A nanobody against a bacterial S4 domain protein, change by change

The starting design is a 113-residue nanobody that rests all three CDR loops and part of its framework against an RNA-binding S4 domain-containing protein from a Chitinophagaceae bacterium. Nothing here is measured: every structure and every effect on binding is a prediction.

The target sequence, possibly one domain of the full protein: MEKEKLRLDKYLWAIRLFKTRSQAGDACDNGKVKFNRENTKASRSVQVGDEYEVKTENKRWVIKVTGLLFKRVQYIDAIKFYTDITPPEELDRIQFQAAVFHTGKRMSKQGRPSKKDKRDLDSFMDI

The starting nanobody: DVQLQASGGGSVQAGGSLRLSCVASQNVFINTIVGWYRQVPGSQRERVALIQADKTYYAGSVEGRFTISRDNAKNSIYLQMNNLKPEDSAVYYCRANFFQDYWGQGTQVTVSS

Computed backbone of the complex, before any changes:
């Protein structure tokens, strides 16, 4: 008998890159998840060592699978199952986007996340 | 709720050393992208040093003089700054990037001639 295969949508949901398994599946179907720089299916069997590009609302992740995770766990445990290898240029882009927001309106609110950003994070962290 | 607290800044003479510390309220430095940035008034924050996947990256202007490190047992990252120059004067911010982008409040470094 073959061992249970871990679907990509389940894995991405389990490590908390998406709030629900349906959202993870939709991301795969809508081209927001790539394997070897090509779109990949939600049903792909995940292997340790796989590298995925994953677009979420706030970040264009690149991750390397370091362990298989079949159930959704708290964030502190989820981060044990992948390594974040996102290019530093994406971190610069995220910083620039935040700085333009504050500069475009006023400098008085530098560094403070929006109410929406905080709410989205709380959902990811199961808060 | 994740909070980063930066400390260790101060005033030193050129050629001196400082060690910056950043403590997280939760264990968010494991397997995430973490680092130090600096900012002078009127400029964007510039990347100084990063740790990503056990590799370190440095801005060319600080390579060989600065060392970033991580102590997961203390939920902390550090920046050892040696042979400081006046152009290193800035506010230094620690950063942890994972589900959201977290920044410390900054610590001032002032290097006098």
């Amino acid at each position: 008998m073959e061992k249970e295969k871990l679907r990509l949508d389940k894995y991405l949901w389990a490590i908390r890159l998406f709030k629900t398994r349906s959202q993870a599946g939709d991301a795969c179907d809508n081209g927001k998840v790539k394997f070897n720089r090509e779109n990949t299916k939600a049903s792909r069997s995940v292997q340790v060592g796989d590298e995925y590009e994953v677009k979420t609302e706030n970040k264009r992740w690149v991750i390397k699978v370091t362990g298989l995770l079949f159930k959704r766990v708290q964030y502190i445990d989820a981060i044990k199952f992948y390594t974040d290898i996102t290019p530093p240029e994406e971190l610069d882009r995220i910083q620039f986007q935040a700085a333009v927001f504050h500069t475009g309106k006023r400098m008085s609110k530098q560094g403070r996340p929006s109410k929406k950003d905080k709410r989205d994070l709380d959902s990811f962290m199961d808060i | 709720d994740v909070q980063l607290q930066a400390s260790g800044g101060g005033s030193v003479q050129a050629g001196g050393s400082l060690r910056l510390s950043c403590v997280a309220s939760q264990n968010v430095f494991i397997n995430t992208i973490v680092g130090w940035y600096r900012q002078v008034p009127g400029s964007q924050r510039e990347r100084v040093a990063l740790i990503q996947a056990d590799k370190t990256y440095y801005a060319g202007s600080v390579e060989g003089r600065f060392t970033i490190s991580r102590d997961n047992a203390k939920n902390s990252i550090y920046l050892q700054m040696n042979n400081l120059k006046p152009e290193d004067s800035a506010v230094y911010y620690c950063r942890a990037n994972f589900f959201q982008d977290y920044w410390g409040q900054g610590t001032q470094v002032t290097v006098s001639s």

Numbering runs sequentially along each chain, with no antibody scheme. The binder's N31 and Q52 hydrogen bond to the target backbone between I79 and T86, while its I33, R95 and N97 gather around target L91. In CDR3, F98 and F99 meet an aromatic patch around target Y75. From the framework, R47 forms a salt bridge with target D92.

The first variant is V28E/Q100L. V28 in CDR1 has no steady contact, and Q100 in CDR3 lies against target L121. This variant is predicted to bind on par with the starting design, which remains the working design. E28 only grazes target Y75 and L100 keeps the L121 contact, so the interface seems to gain and lose little.

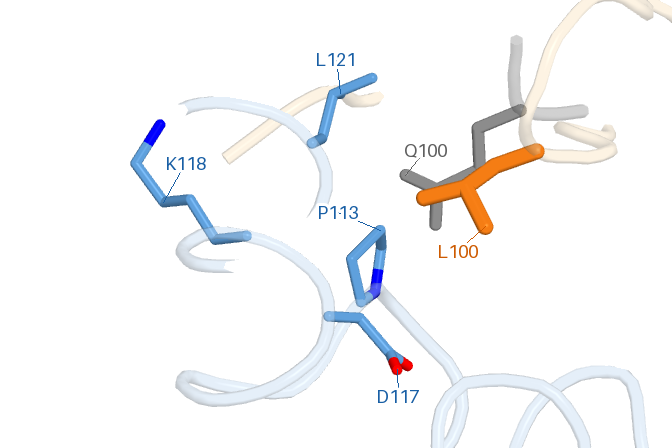
Q100L beside target P113, D117, K118 and L121, with the old side chain gray, the new one orange and target residues blue. Here and below, any dashes link polar atoms that lie close in one sampled model; the text follows the consensus of the predictions, so the two can differ.

Next comes I33P/A53G. I33 in CDR1 touches target D84, T86 and L91, while A53 in CDR2 skims target T83 and I85. Predicted binding improves, and both changes enter the working design. P33 keeps D84 and L91, and G53 stays at the fringe. Binder N31 gains a hydrogen bond to the backbone of target Y82, and binder L50 reaches target L91. The loops may be settling into a better shape, though this variant alone cannot say which change is responsible.

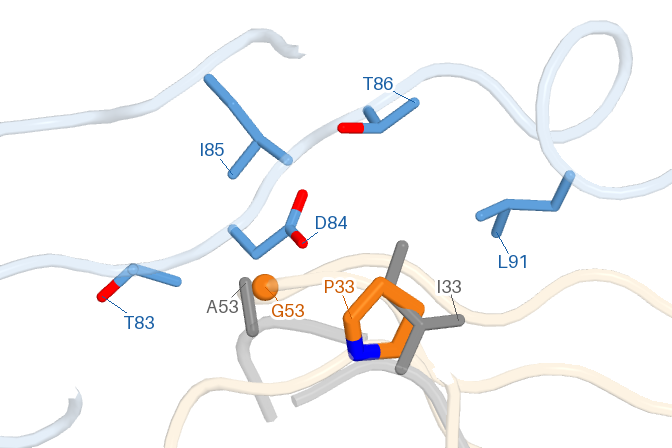
I33P/A53G with target T83, D84, I85, T86 and L91.

P33V puts valine in place of the proline lying against target D84 and L91. Checked in silico, it looks like a large downgrade. Valine touches the same residues, but the links from binder N31 to target Y82 and from binder L50 to target L91 vanish. Proline's ring restricts the backbone, which probably helps position other binder residues.

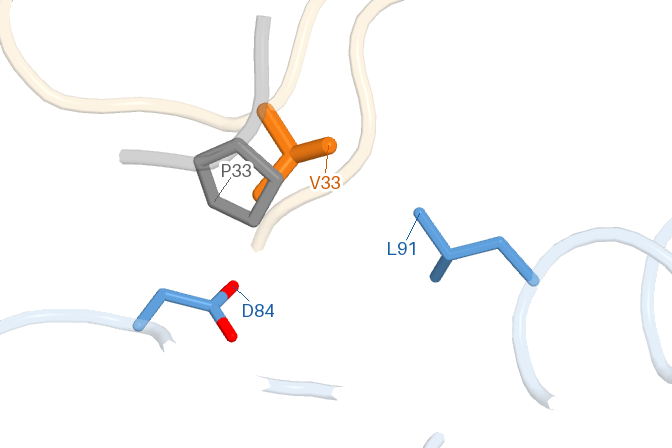
P33V next to target D84 and L91.

R95K changes a CDR3 arginine that hydrogen bonds to the backbone of target L91 and leans on L91 and Q95. With lysine there, the binder is predicted to bind worse. K95 bonds to target Q95 instead, the binder shifts, and its N97 loses touch with L91. Lysine keeps the charge, so arginine's reach and flat, hydrogen-bonding tip are likely what count.

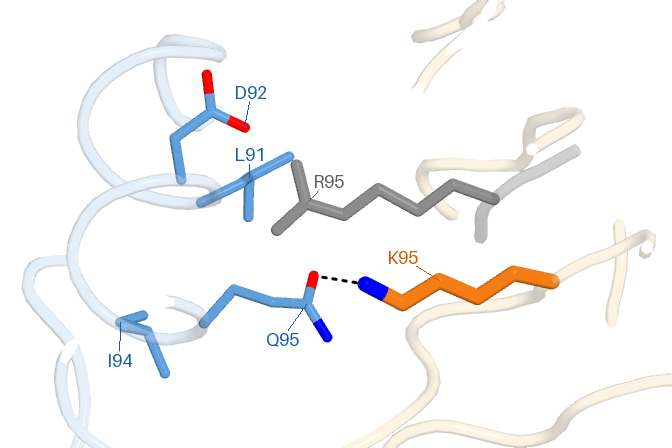
R95K among target L91, D92, I94 and Q95.

F99L replaces the CDR3 ring nestled among target R16, L17, W61, Y75 and F124. Binding is expected to decrease relative to the working design. Leucine retains R16, W61 and Y75 but misses L17 and F124, suggesting that it is too small to fill this site.

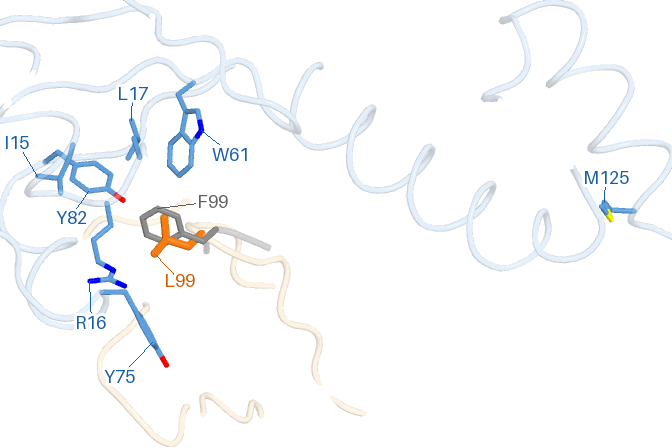
F99L with target residues including R16, L17, W61 and Y75.

V28I adds a carbon to a CDR1 side chain that only brushes target I76 and I79. This variant is predicted to bind more strongly, and it becomes the working design. Isoleucine brushes the same residues just as lightly, so the contacts do not explain the gain.

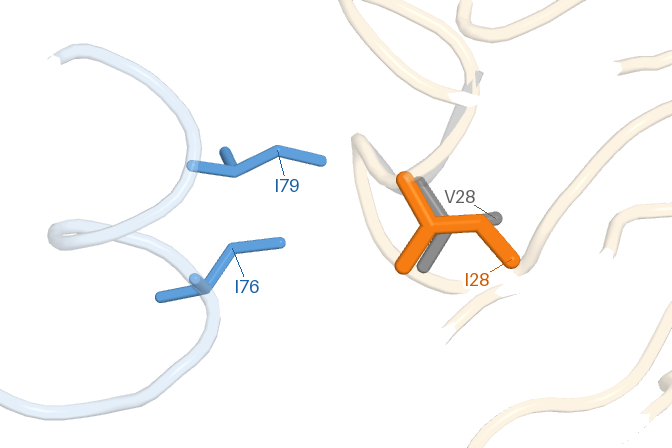
V28I near target I76 and I79.

Y57I swaps out a CDR2 tyrosine that rests on target P88. Modelled binding deteriorates against the working design. Isoleucine still meets P88, and binder R47 now touches it too. Aromatic rings stack well on proline, and a branched aliphatic group may be a poor substitute for that flat face.

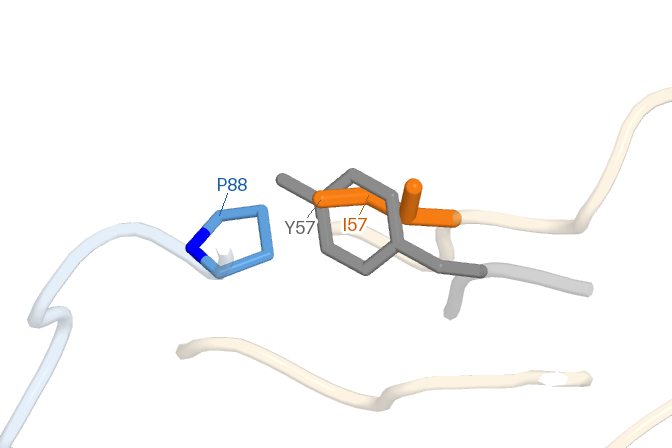
Y57I beside target P88.

Y57L tries leucine in place of the same tyrosine over target P88. In silico, this looks like a downgrade. The P88 contact survives, but the binder moves. Its F98 gains contacts with target K59 and W61, while its N31, T32 and Q52 lose links to target T83, I79 and I85, respectively. Both replacements point toward a preference for a ring at position 57.

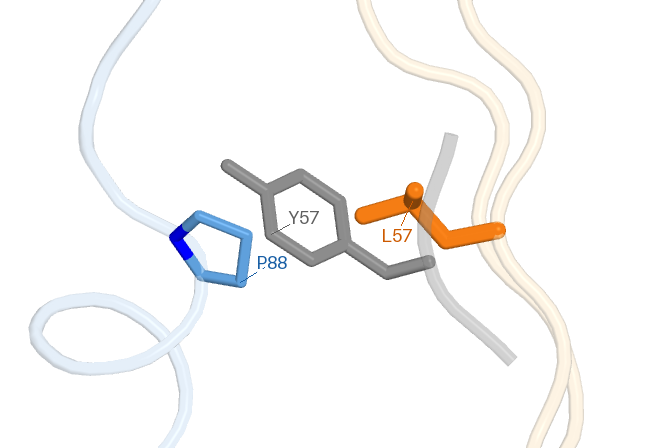
Y57L beside target P88.

F98Y adds a hydroxyl to the CDR3 phenylalanine lying against target Y75 and I79. If this change is made, the binder is predicted to bind worse. In a shifted pose, Y98 keeps Y75, touches target W61 and M125, and bonds through its backbone to target K59, but leaves I79. Binder Y37 picks up target Q95, while CDR1 loses contacts with target I79, Y82 and T83. Making room for the hydroxyl seems to cost more than the new contacts return.

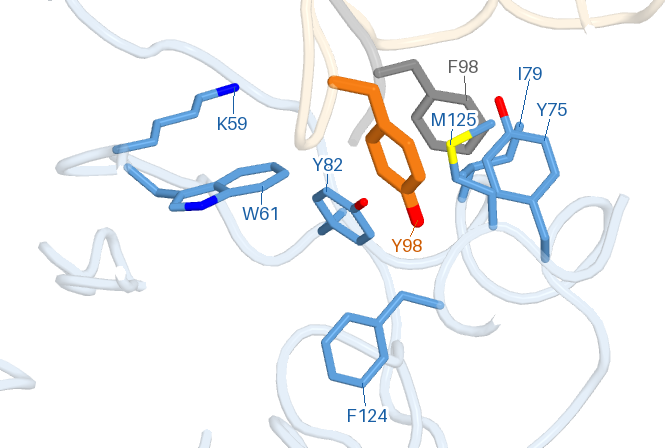
F98Y with target residues including K59, W61, Y75, I79 and M125.

P33I restores the original isoleucine where proline meets target D84 and L91, leaving G53 and I28 in place. Binding is expected to fall far below that of the working design. Isoleucine reaches the same residues, yet the binder repositions. Despite new hydrogen bonds elsewhere, its N31 lets go of target Y82 and T83. This isolates proline as important to the earlier paired change, while the contribution of G53 remains unknown.

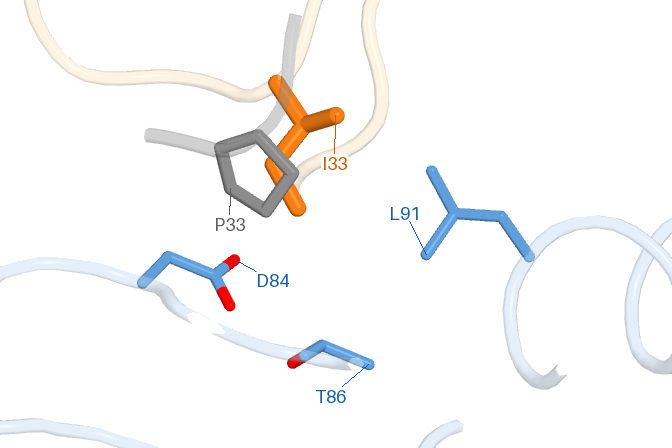
P33I near target D84, T86 and L91.

F99L is now tried in the design carrying I28, where F99 touches target R16, L17, W61 and Y75. The variant is predicted to bind more weakly than the working design. Leucine holds only W61 and Y75, and binder T32 comes away from target I79. In both backgrounds, the larger ring appears to fill the site better.

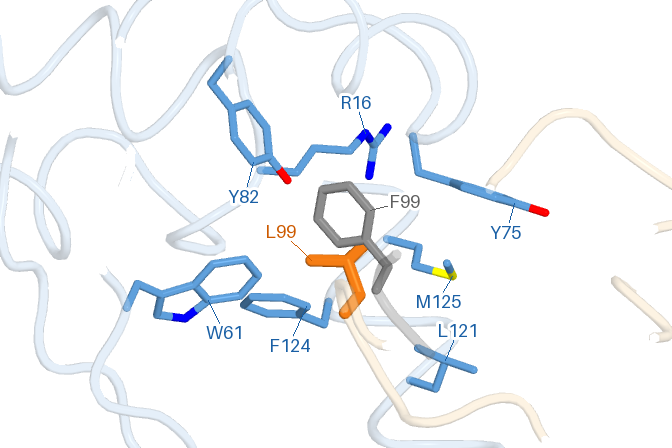
F99L with target residues including R16, W61, Y75 and F124.

P33R brings a long, positively charged side chain to the proline's spot by target D84 and L91. Computed binding deteriorates sharply. Arginine bonds to the backbone of target T86 and lies along T86, P88 and L91, with no salt bridge to D84. The binder is displaced, its N31 loses hydrogen bonds to target Y82 and D84, and its L50 leaves L91. Every replacement for proline breaks the bond from N31 to Y82, which supports a role in shaping the loop.

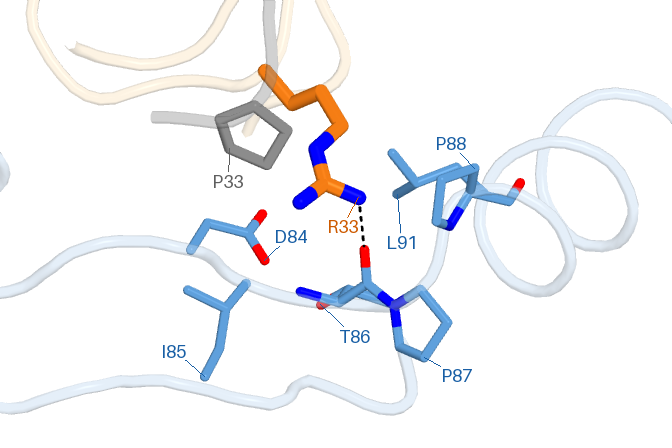
P33R alongside target D84 through P88 and L91.

N31H changes the CDR1 asparagine that hydrogen bonds to target T83 and to the backbone at I79, Y82 and D84. On the computer, it looks like a step down. Histidine keeps the I79 and D84 bonds but gives up Y82 and T83, and binder T32 and Q52 lose contacts too. Asparagine's compact amide can both donate and accept hydrogen bonds, and probably fits this stretch in a way the bulkier ring cannot.

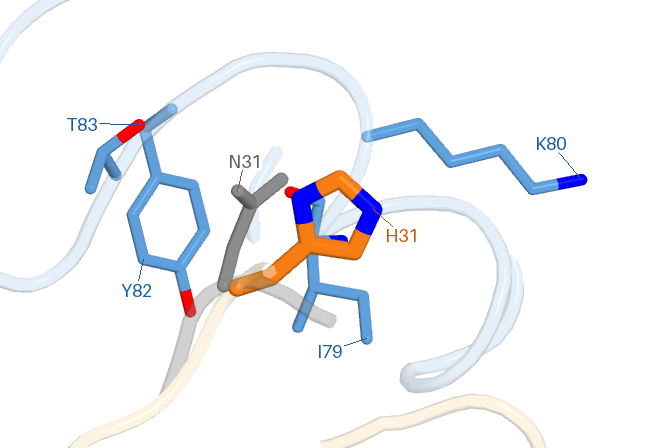
N31H with target I79, K80, Y82 and T83.

Q52T shortens a CDR2 residue that touches target I85 and T86 and hydrogen bonds to the backbone of each. With this change, the binder is predicted to bind better, so T52 joins the working design. Threonine keeps those bonds and the packing against I85. A shorter side chain has less freedom to lose on binding, so it may make the same bonds more cheaply.

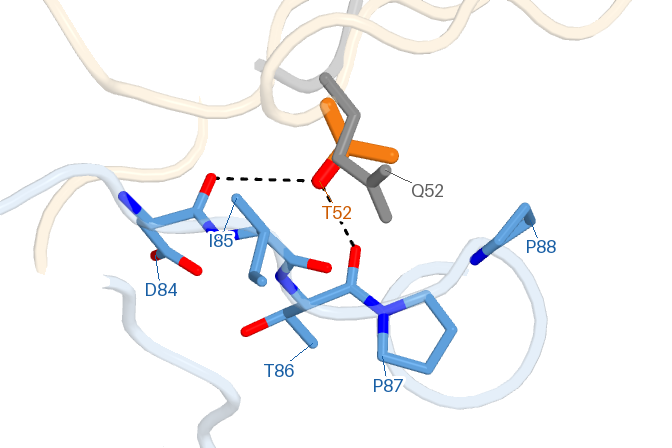
Q52T alongside target D84 through P88.

Q100Y places an aromatic ring where the CDR3 glutamine now meets target L121 and M125. Binding is expected to decrease relative to the working design. Tyrosine keeps only L121. Binder F99 loses target R16, and binder I30 takes over from T32 against target I79. Since leucine appeared tolerable here alongside V28E, the trouble may be tyrosine's bulk.

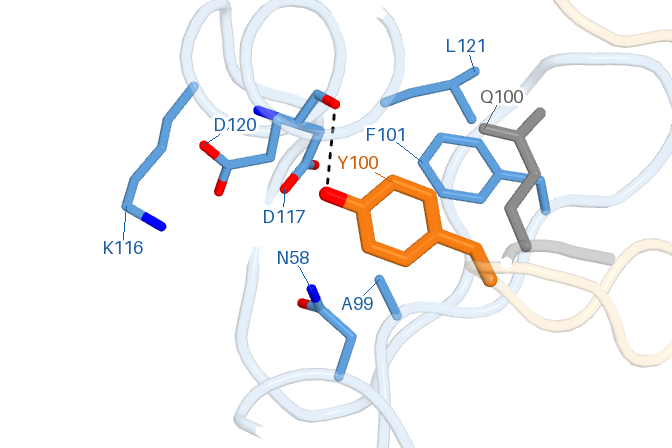
Q100Y with target residues including K116, D117, D120 and L121.

N97G removes a CDR3 side chain that hydrogen bonds to target K59 and presses against L91. This variant is predicted to bind far more weakly than the working design. Glycine makes only glancing contacts, the binder resettles, and its R95 and T52 lose their bonds to the target backbone at L91 and I85. New contacts from binder F98 and Q100 apparently cannot offset the missing side chain and what is probably a floppier loop.

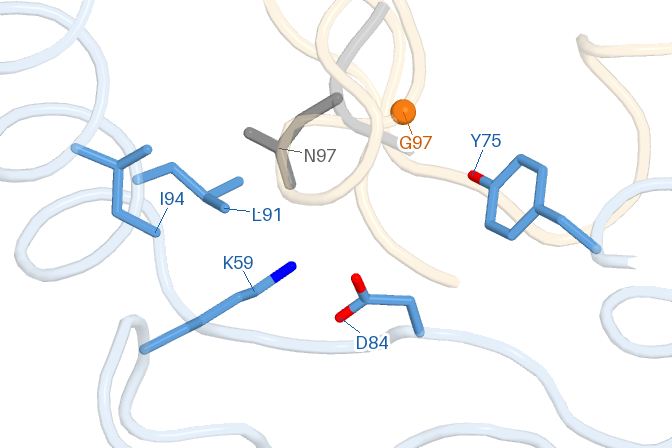
N97G among target K59, Y75, D84, L91 and I94.

The best design overall carries V28I/I33P/Q52T/A53G. It is predicted to bind far better than the starting design, and its interface is modelled with confidence.

Its sequence: DVQLQASGGGSVQAGGSLRLSCVASQNIFINTPVGWYRQVPGSQRERVALITGDKTYYAGSVEGRFTISRDNAKNSIYLQMNNLKPEDSAVYYCRANFFQDYWGQGTQVTVSS

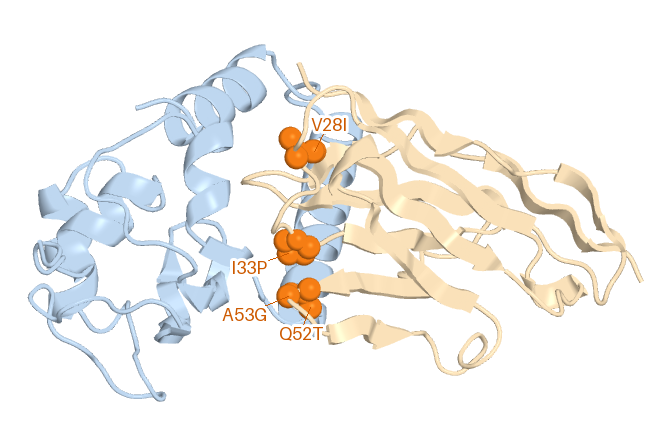
The final complex, with the target pale blue, the binder pale orange and side chains that differ from the start as orange spheres.

Against this target, the predictions favor compact polar side chains along the exposed backbone from I79 to T86: asparagine at binder position 31 and threonine at 52, with proline at 33 apparently holding CDR1 in shape. Around target L91 they favor arginine at 95 and asparagine at 97, which also reaches target K59. They prefer aromatic rings where the binder meets the target's own rings: tyrosine at 57 on target P88, and phenylalanine at 98 and 99 in the patch around target Y75 and W61. Isoleucine at binder position 28 also helps, for no visible reason.

The largest predicted penalties come from replacing the binder's P33 or reducing its N97 to glycine. The predictions also discourage extra bulk at 31 and 98, tyrosine at 100, lysine at 95, and aliphatic stand-ins for the rings at 57 and 99. Every change that moves the binder lowers predicted binding, even when it adds contacts, so the favored changes are those that refine the existing fit.